# A nanobody against acyl carrier protein

The surface this nanobody covers is mostly helical, a strip of hydrophobic side chains bordered by aspartates and glutamates. It belongs to the acyl carrier protein of Nitrobacter winogradskyi. None of these binders has been made or tested, so every structure and outcome is a prediction.

Target: MSEIGERVKKIVVEHLGVEPEKVVDSASFIDDLGADSLDTVELVMAFEEEFGCEIPDDAAETILTVGDATKFLEKNAKS

Starting nanobody: DVQLQASGGGSVQAGGSLRLSCVASQNLSSNWLVGWYRQVPGSQRERVALIYRKIARAAGSVEGRFTISRDNAKNSIYLQMNNLKPEDSAVYYCRARRGTTYWGQGTQVTVSS

A model of the two together, with the target as the first chain:
Amino acid sequence: MSEIGERVKKIVVEHLGVEPEKVVDSASFIDDLGADSLDTVELVMAFEEEFGCEIPDDAAETILTVGDATKFLEKNAKS
Amino acid sequence: DVQLQASGGGSVQAGGSLRLSCVASQNLSSNWLVGWYRQVPGSQRERVALIYRKIARAAGSVEGRFTISRDNAKNSIYLQMNNLKPEDSAVYYCRARRGTTYWGQGTQVTVSS
């Protein structure tokens, strides 16, 4: 379990109020974790704040699962 | 540090429209999360619409009827509310966040049937 993956999991648990055991790489934010469209906007900002990077709009559209977010941030995080 | 002034509320019949405005005391760059919330007495504030950079979203209950926008040249955030329903009646608050959260004063919206 990567350090970045753990930080992503923590943000998702805190933001969505879901059980940590549900926050697995294959979990869809909307379909599996109950995020609505407003939650997705807030998560993008939370990830940028935590990792010190920018998530361009087109990248944000492809980030659908916890694993998608982790992979993007592993390539782009500055902290 | 940041002061937000909300306005544009009022009374309107169902099916009508209102436009809320929120003016910030400072320029808010696109990396501020800004939005509108609403509250009826006895309930918690609920999110209505958020905008972060170019990503604008509205709550499912108002999707297609409410549109959030921002005009950075005027330090302003707007909520266009169309096809208003009695259940949209609430005090509406604007909010801006970048680390610290700042709230505007509420503006009352009352929709009569």

Numbering runs sequentially along each chain, with no antibody scheme. Substitutions are always in the binder, and each mutant is built from and compared with the working design, the best so far.

## Mutant 1

What's the verdict on L50V+Y52I+R57K?

Result: Very unfavourable, with much weaker predicted binding.

All three sit in CDR2. The binder's Tyr52 lies against target Val44, Met45 and Glu48, hydrogen bonding to Glu48; isoleucine reaches only Met45. Val50 trades target Leu38 and Glu42 for Val41, while Lys57 keeps arginine's contacts. Shortening two packing side chains plausibly does the damage.

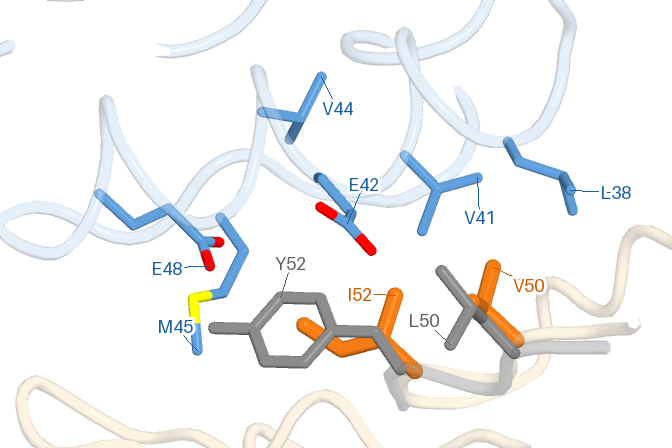
Y52I and L50V near target Leu38, Val41, Met45 and Glu48, with old side chains gray, new ones orange and target residues blue. Each close-up shows one of several predicted models, with close polar atoms joined by dashes; only those that persist from model to model count as bonds in the text.

## Mutant 2

With Y52D+A59H+R95S, would the binder hold the target more firmly?

Result: No, far less firmly, the prediction says.

No reliable pose emerges. The binder's Ala59 and Arg95 had little or no contact to lose, so suspicion falls on Asp52, which replaces an aromatic ring with a negative charge where target Glu48 would repel it.

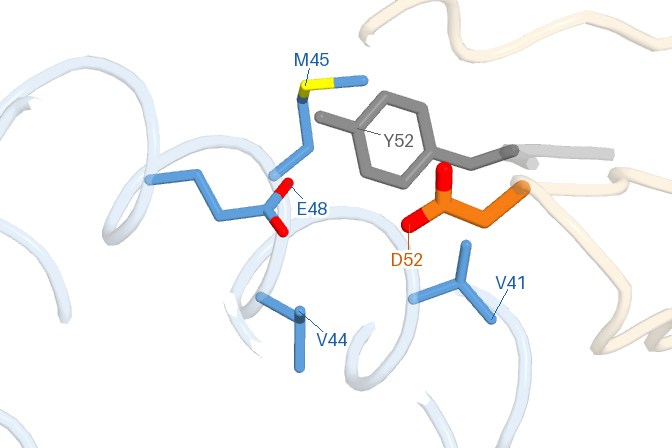
Y52D with target Val44, Met45 and Glu48.

## Mutant 3

Which bin takes R97Y: stronger binder, weaker binder or no change?

Result: Stronger binder, as modelled.

In CDR3, Arg97 gives up a salt bridge with target Glu49, and tyrosine settles against target Met45. The binder's Ile55 also picks up target Val44. Covering methionine with a ring seems worth more than this ion pair, even on an acidic target. This mutant becomes the working design.

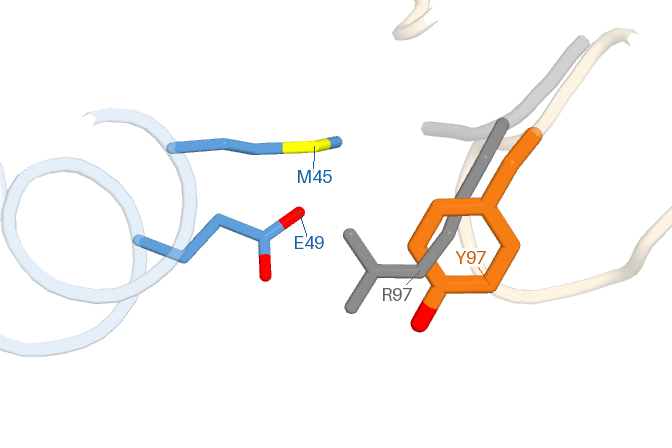
R97Y with target Met45 and Glu49.

## Mutant 4

True or false: would L33K+R57W+Y97D cost the binder some binding?

Result: True, a great deal is predicted to be lost.

The complex cannot be modelled confidently. Leu33 in CDR1 and Tyr97 both covered target Met45, and charged replacements suit that greasy side chain poorly. Trp57 also brings a bulky ring to a site beside target Ser37 and Val41. Any of these could be responsible.

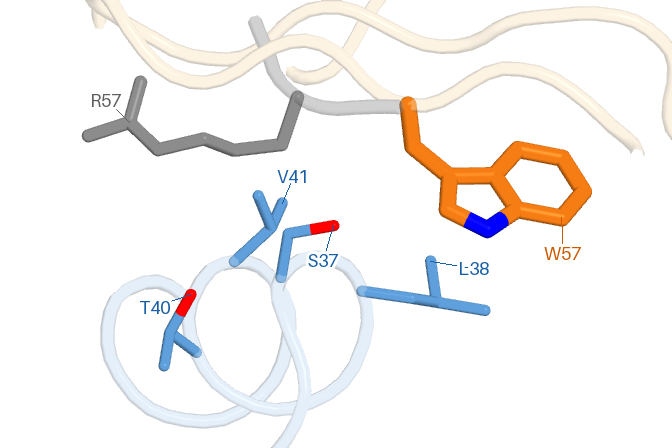
R57W with target Ser37, Leu38 and Val41.

## Mutant 5

How does R53N+R57K+R98L bind compared with the working design?

Result: It is expected to bind more weakly.

The binder's Arg53, in CDR2, forms salt bridges with target Glu48 and Glu54; short, neutral asparagine makes neither. Lys57 still rests on target Ser37 and Val41, and CDR3 position 98 loses only a faint touch on target Met45. The missing charge at 53 is the likeliest cause.

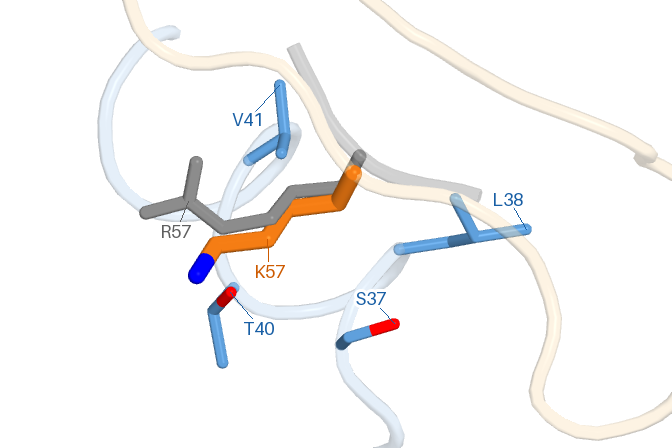
R57K with target Ser37, Leu38 and Val41.

## Mutant 6

Is L50F+R53G+R57Q+R98F harmful or helpful?

Result: Very harmful to predicted binding, apparently.

There is no trustworthy pose to inspect. Gly53 cannot bridge to the target's glutamates, Gln57 removes another positive charge, and Phe50 puts a ring where leucine met target Leu38 and Glu42. Their effects cannot be separated.

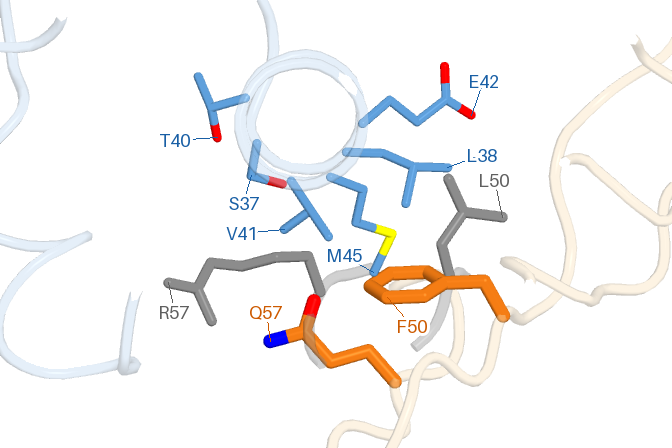
L50F and R57Q with target Ser37, Leu38, Val41 and Glu42.

## Mutant 7

What's the verdict on N31K+I55L+R57G?

Result: Favourable, as predicted binding improves.

The contacts do not explain why. Gly57 only grazes the target where arginine packed, Leu55 keeps target Val44 but leaves target Asp57, and Lys31 in CDR1 just brushes target Glu54. Framework Arg47 even loses its salt bridge with target Asp36. Glycine might let CDR2 sit more comfortably, but that is conjecture. All three substitutions enter the working design.

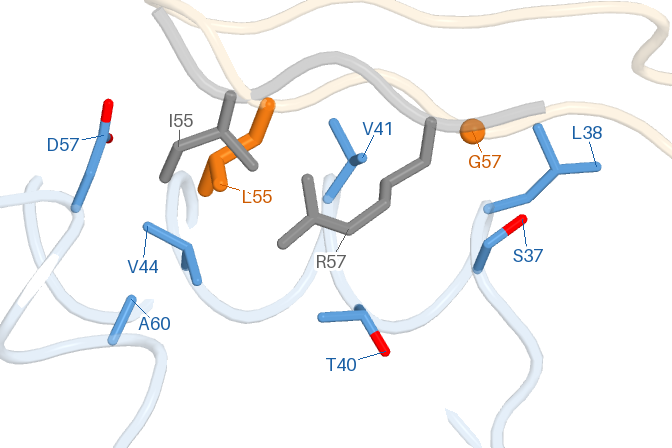
I55L and R57G with target Ser37, Val41, Val44 and Asp57.

## Mutant 8

Would L50V alone give a firmer hold on the target?

Result: No, the modelled hold is less firm.

Leu50 spans target Leu38 and Glu42. Valine keeps Leu38 but exchanges Glu42 for Val41. The binder's Leu33 now meets target Glu42, and its Arg53 hydrogen bonds to the backbone of target Ile55, without making up the loss. Leucine's length and shape appear to fit better.

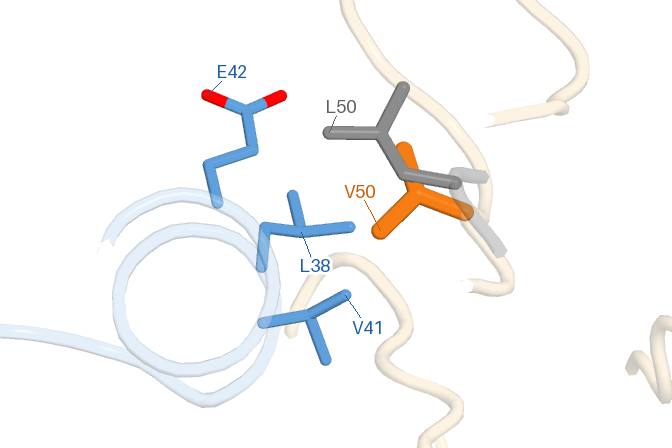
L50V with target Leu38, Val41 and Glu42.

## Mutant 9

Where does R53K+K54S+A56I+A58Y belong: stronger binder, weaker binder or no change?

Result: Stronger binder, by prediction.

Within CDR2, Lys53 retains the salt bridge with target Glu48, drops the one with Glu54 and hydrogen bonds to the backbone of target Ile55. Ser54 hydrogen bonds to target Asp57, which lysine hardly reached. Ile56 stays peripheral, and Tyr58 preserves a backbone hydrogen bond to target Ser37. The new polar bonds may explain the gain, though no substitution is isolated. All four join the working design.

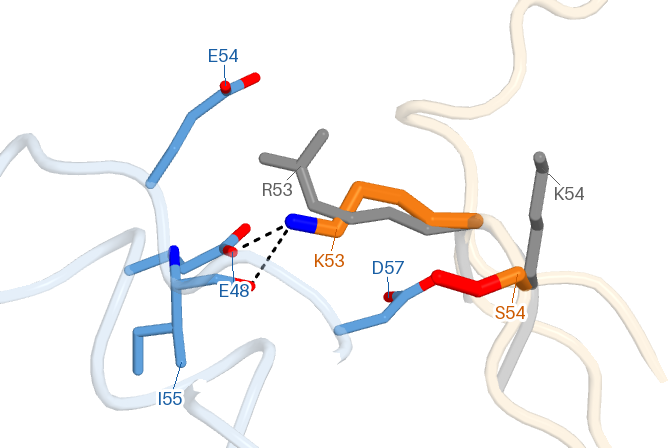
R53K and K54S with target Glu48, Glu54, Ile55 and Asp57.

## Mutant 10

True or false: would G57F give away binding?

Result: True, and the computed loss is large.

Phenylalanine packs against target Leu38, which glycine only skimmed, but the binder shifts. Despite some new contacts, its Leu33 leaves target Met45, its Leu50 leaves target Glu42 and its Tyr52 loses the hydrogen bond to target Glu48. Flexible arginine once fitted here; a rigid ring seems to fit only by displacing its neighbours.

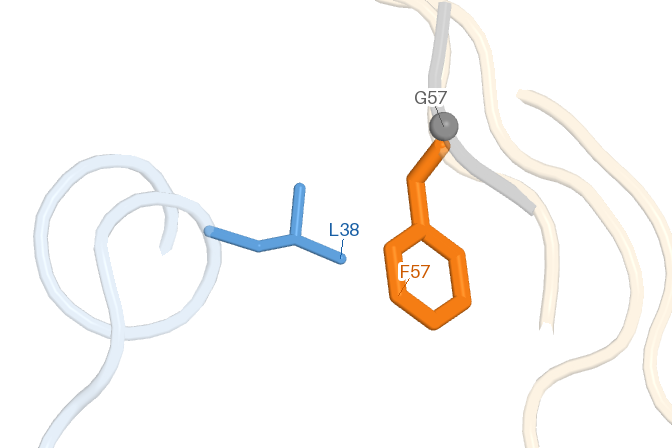
G57F with target Leu38, the old binder laid onto the new pose.

## Mutant 11

How does L50W+L55I+A59V compare with the working design?

Result: It is predicted to bind far more weakly.

Trp50 holds only target Leu38, the binder's Ile55 moves from target Val44 to Val41, and Val59 makes no lasting contact. The pose shifts, breaking framework Arg47's salt bridge with target Glu42 and Tyr52's packing against target Glu48. Tryptophan's bulk is a reasonable suspect.

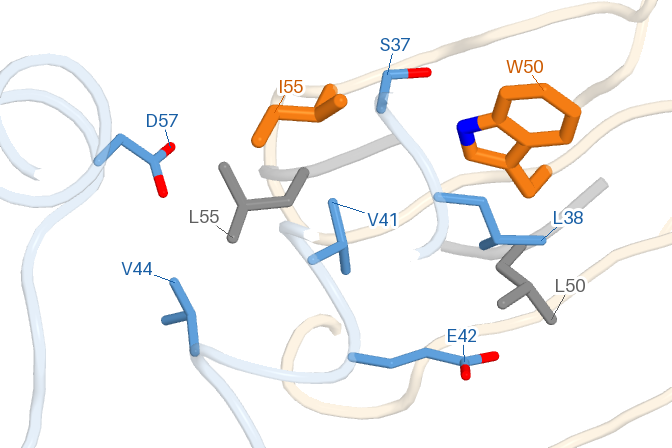
L50W and L55I with target Leu38, Val41, Glu42 and Val44.

## Mutant 12

Is R95K harmful or helpful?

Result: Neither, apparently; predicted binding barely moves.

Arg95 in CDR3 only brushes target Glu42, and lysine keeps the charge without a stable contact. A salt bridge that the working design makes between its Lys31 and target Glu54 disappears, suggesting that it contributes little. Arg95 stays.

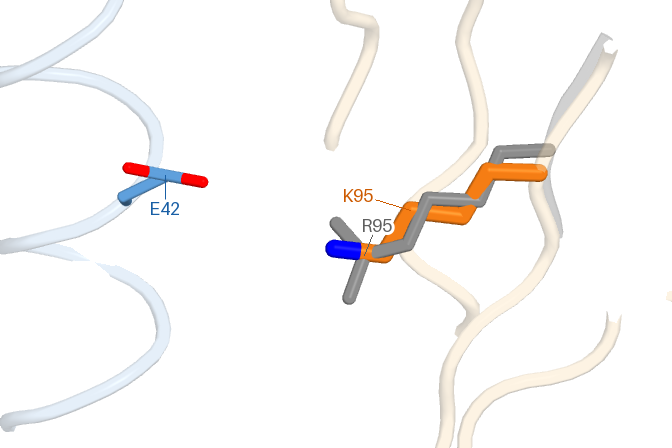
R95K with target Glu42.

## Mutant 13

What's the verdict on L33F+Y52K+G57N?

Result: Very unfavourable, with far weaker binding expected.

No dependable pose is found. Lys52 might seem a partner for target Glu48, but it lacks the flat ring that covered target Val44 and Met45. Phe33 enlarges another Met45 contact, and Asn57 gives up glycine's flexibility, so the blame remains uncertain.

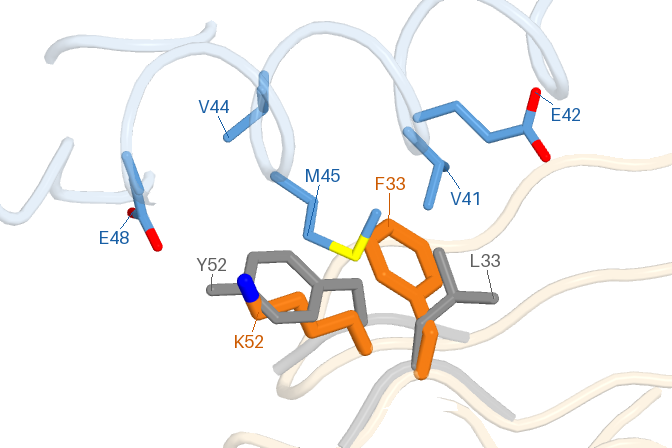
Y52K and L33F with target Val44, Met45 and Glu48, the mutant laid onto the earlier design's pose.

## Mutant 14

With L50N+K53F+S54R+Y58T, would the binder grip more firmly?

Result: No, less firmly in the model.

Phe53 forfeits the salt bridge with target Glu48 and the backbone bond to target Ile55, and Arg54 loses serine's hydrogen bond to target Asp57. Asn50 gains a hydrogen bond to the backbone of target Leu38 but leaves Glu42. Thr58 keeps the bond to target Ser37, as a backbone contact can. The lost polar bonds probably outweigh the gains.

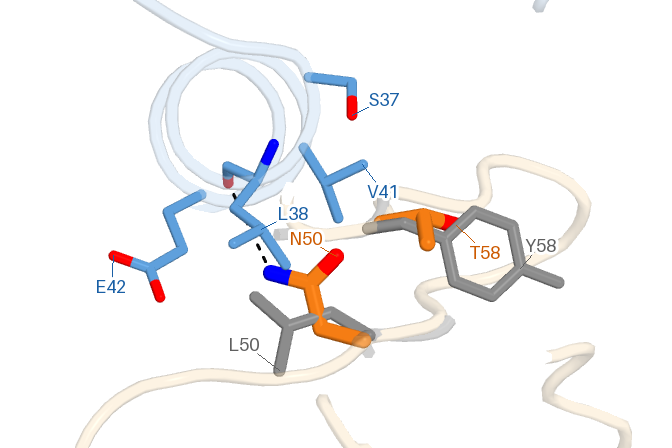
L50N and Y58T with target Ser37, Leu38, Val41 and Glu42.

## Mutant 15

Which bin suits I56L: stronger binder, weaker binder or no change?

Result: No change to speak of is predicted.

Both side chains only graze target Ser37 and Val41, so their branching seems unimportant. The binder's Lys31 again loses target Glu54 at no evident cost. The working design keeps Ile56.

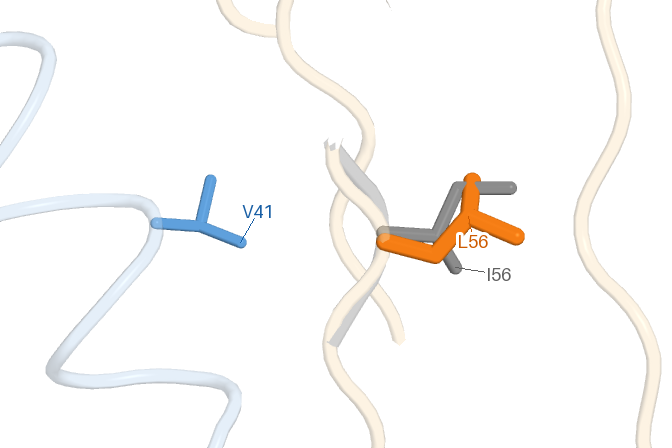
I56L with target Val41.

## Mutant 16

True or false: would K31E+L50S+Y52G+Y58F sacrifice binding?

Result: True, modelled binding falls steeply.

The pose is too uncertain to read. Ser50 and Gly52 remove the side chains that covered much of the target's helix from Leu38 to Glu48, and Glu31 puts like charge where lysine paired with target Glu54. Lost packing is the more plausible cause.

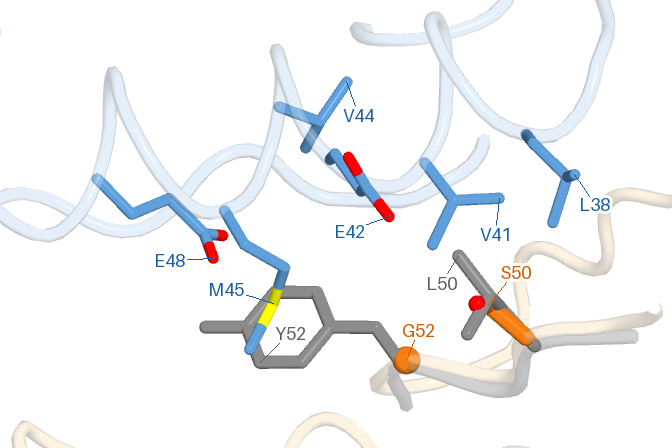
Y52G and L50S with target Leu38, Glu42, Met45 and Glu48.

## Mutant 17

How does L33W+L50F+Y52F+Y58F bind relative to the working design?

Result: Much more weakly, according to the prediction.

Yet most contacts survive. Trp33 covers target Met45, Phe50 adds target Val41 to leucine's partners, and Phe58 keeps the backbone bond. Phe52 packs like tyrosine but has no hydroxyl to hydrogen bond with target Glu48. That loss, or crowding by the larger rings at 33 and 50, may be responsible.

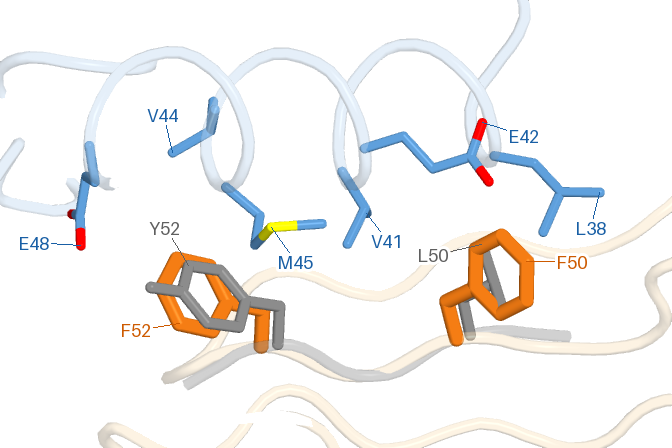
Y52F and L50F with target Leu38, Val41, Met45 and Glu48.

## Mutant 18

Is L50P harmful or helpful?

Result: Apparently very harmful to computed binding.

Like valine, proline touches target Leu38 and Val41 and leaves Glu42 to the binder's Leu33. Similar contacts cannot explain the larger loss. Proline restricts the backbone and lacks an amide hydrogen, so it may strain the strand leading into CDR2.

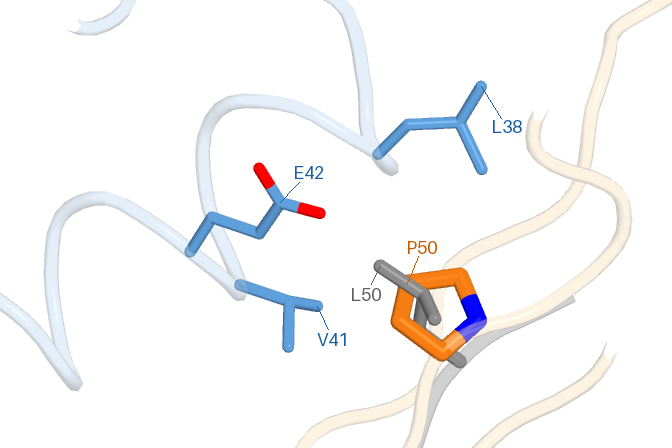
L50P with target Leu38, Val41 and Glu42.

## The final design

The best design is mutant 9, carrying N31K+R53K+K54S+I55L+A56I+R57G+A58Y+R97Y. Its interface is modelled with confidence, and it is predicted to bind far better than the starting nanobody.

Final nanobody: DVQLQASGGGSVQAGGSLRLSCVASQNLSSKWLVGWYRQVPGSQRERVALIYKSLIGYAGSVEGRFTISRDNAKNSIYLQMNNLKPEDSAVYYCRAYRGTTYWGQGTQVTVSS

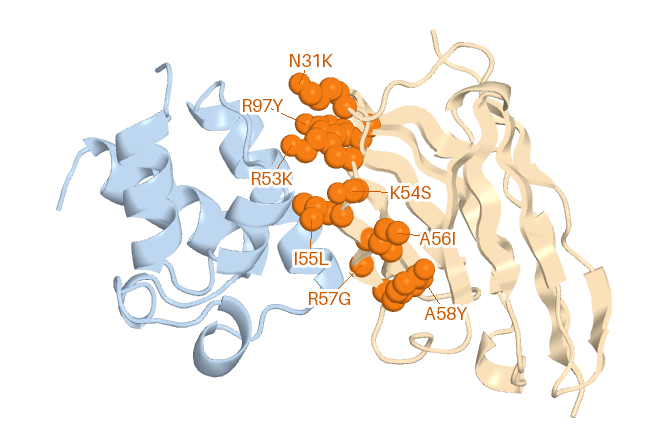
The final complex, with the target pale blue, the binder pale orange and side chains that differ from the start as orange spheres.

## What this target wants

The predictions favor well-fitted hydrophobic cover along the target's helix: binder Leu50 on Leu38 and Glu42, binder Leu55 on Val44, and binder Leu33 and Tyr97 on Met45. Binder Tyr52 spans target Val44, Met45 and Glu48 and hydrogen bonds to Glu48. Every mutant that replaces Leu50 or Tyr52 fares worse, although Tyr52 is never changed alone.

Around that patch, they favor positive charges and hydrogen bond donors. Binder Lys53 pairs with target Glu48, Ser54 bonds to target Asp57, and Tyr97 ends up bonding to target Glu49. Framework Arg47, never varied, pairs with target Asp39 and Glu42. Position 58 holds target Ser37 through a backbone bond that survives several side chains, while positions 56 and 95 tolerate conservative swaps.

The predictions argue against rings at binder position 57, where glycine serves well, against shorter or bulkier residues or proline at 50, and, less certainly, against removing the charge at 53 or putting charges on target Met45. Here an added contact is little help if it disturbs the fit of the rest.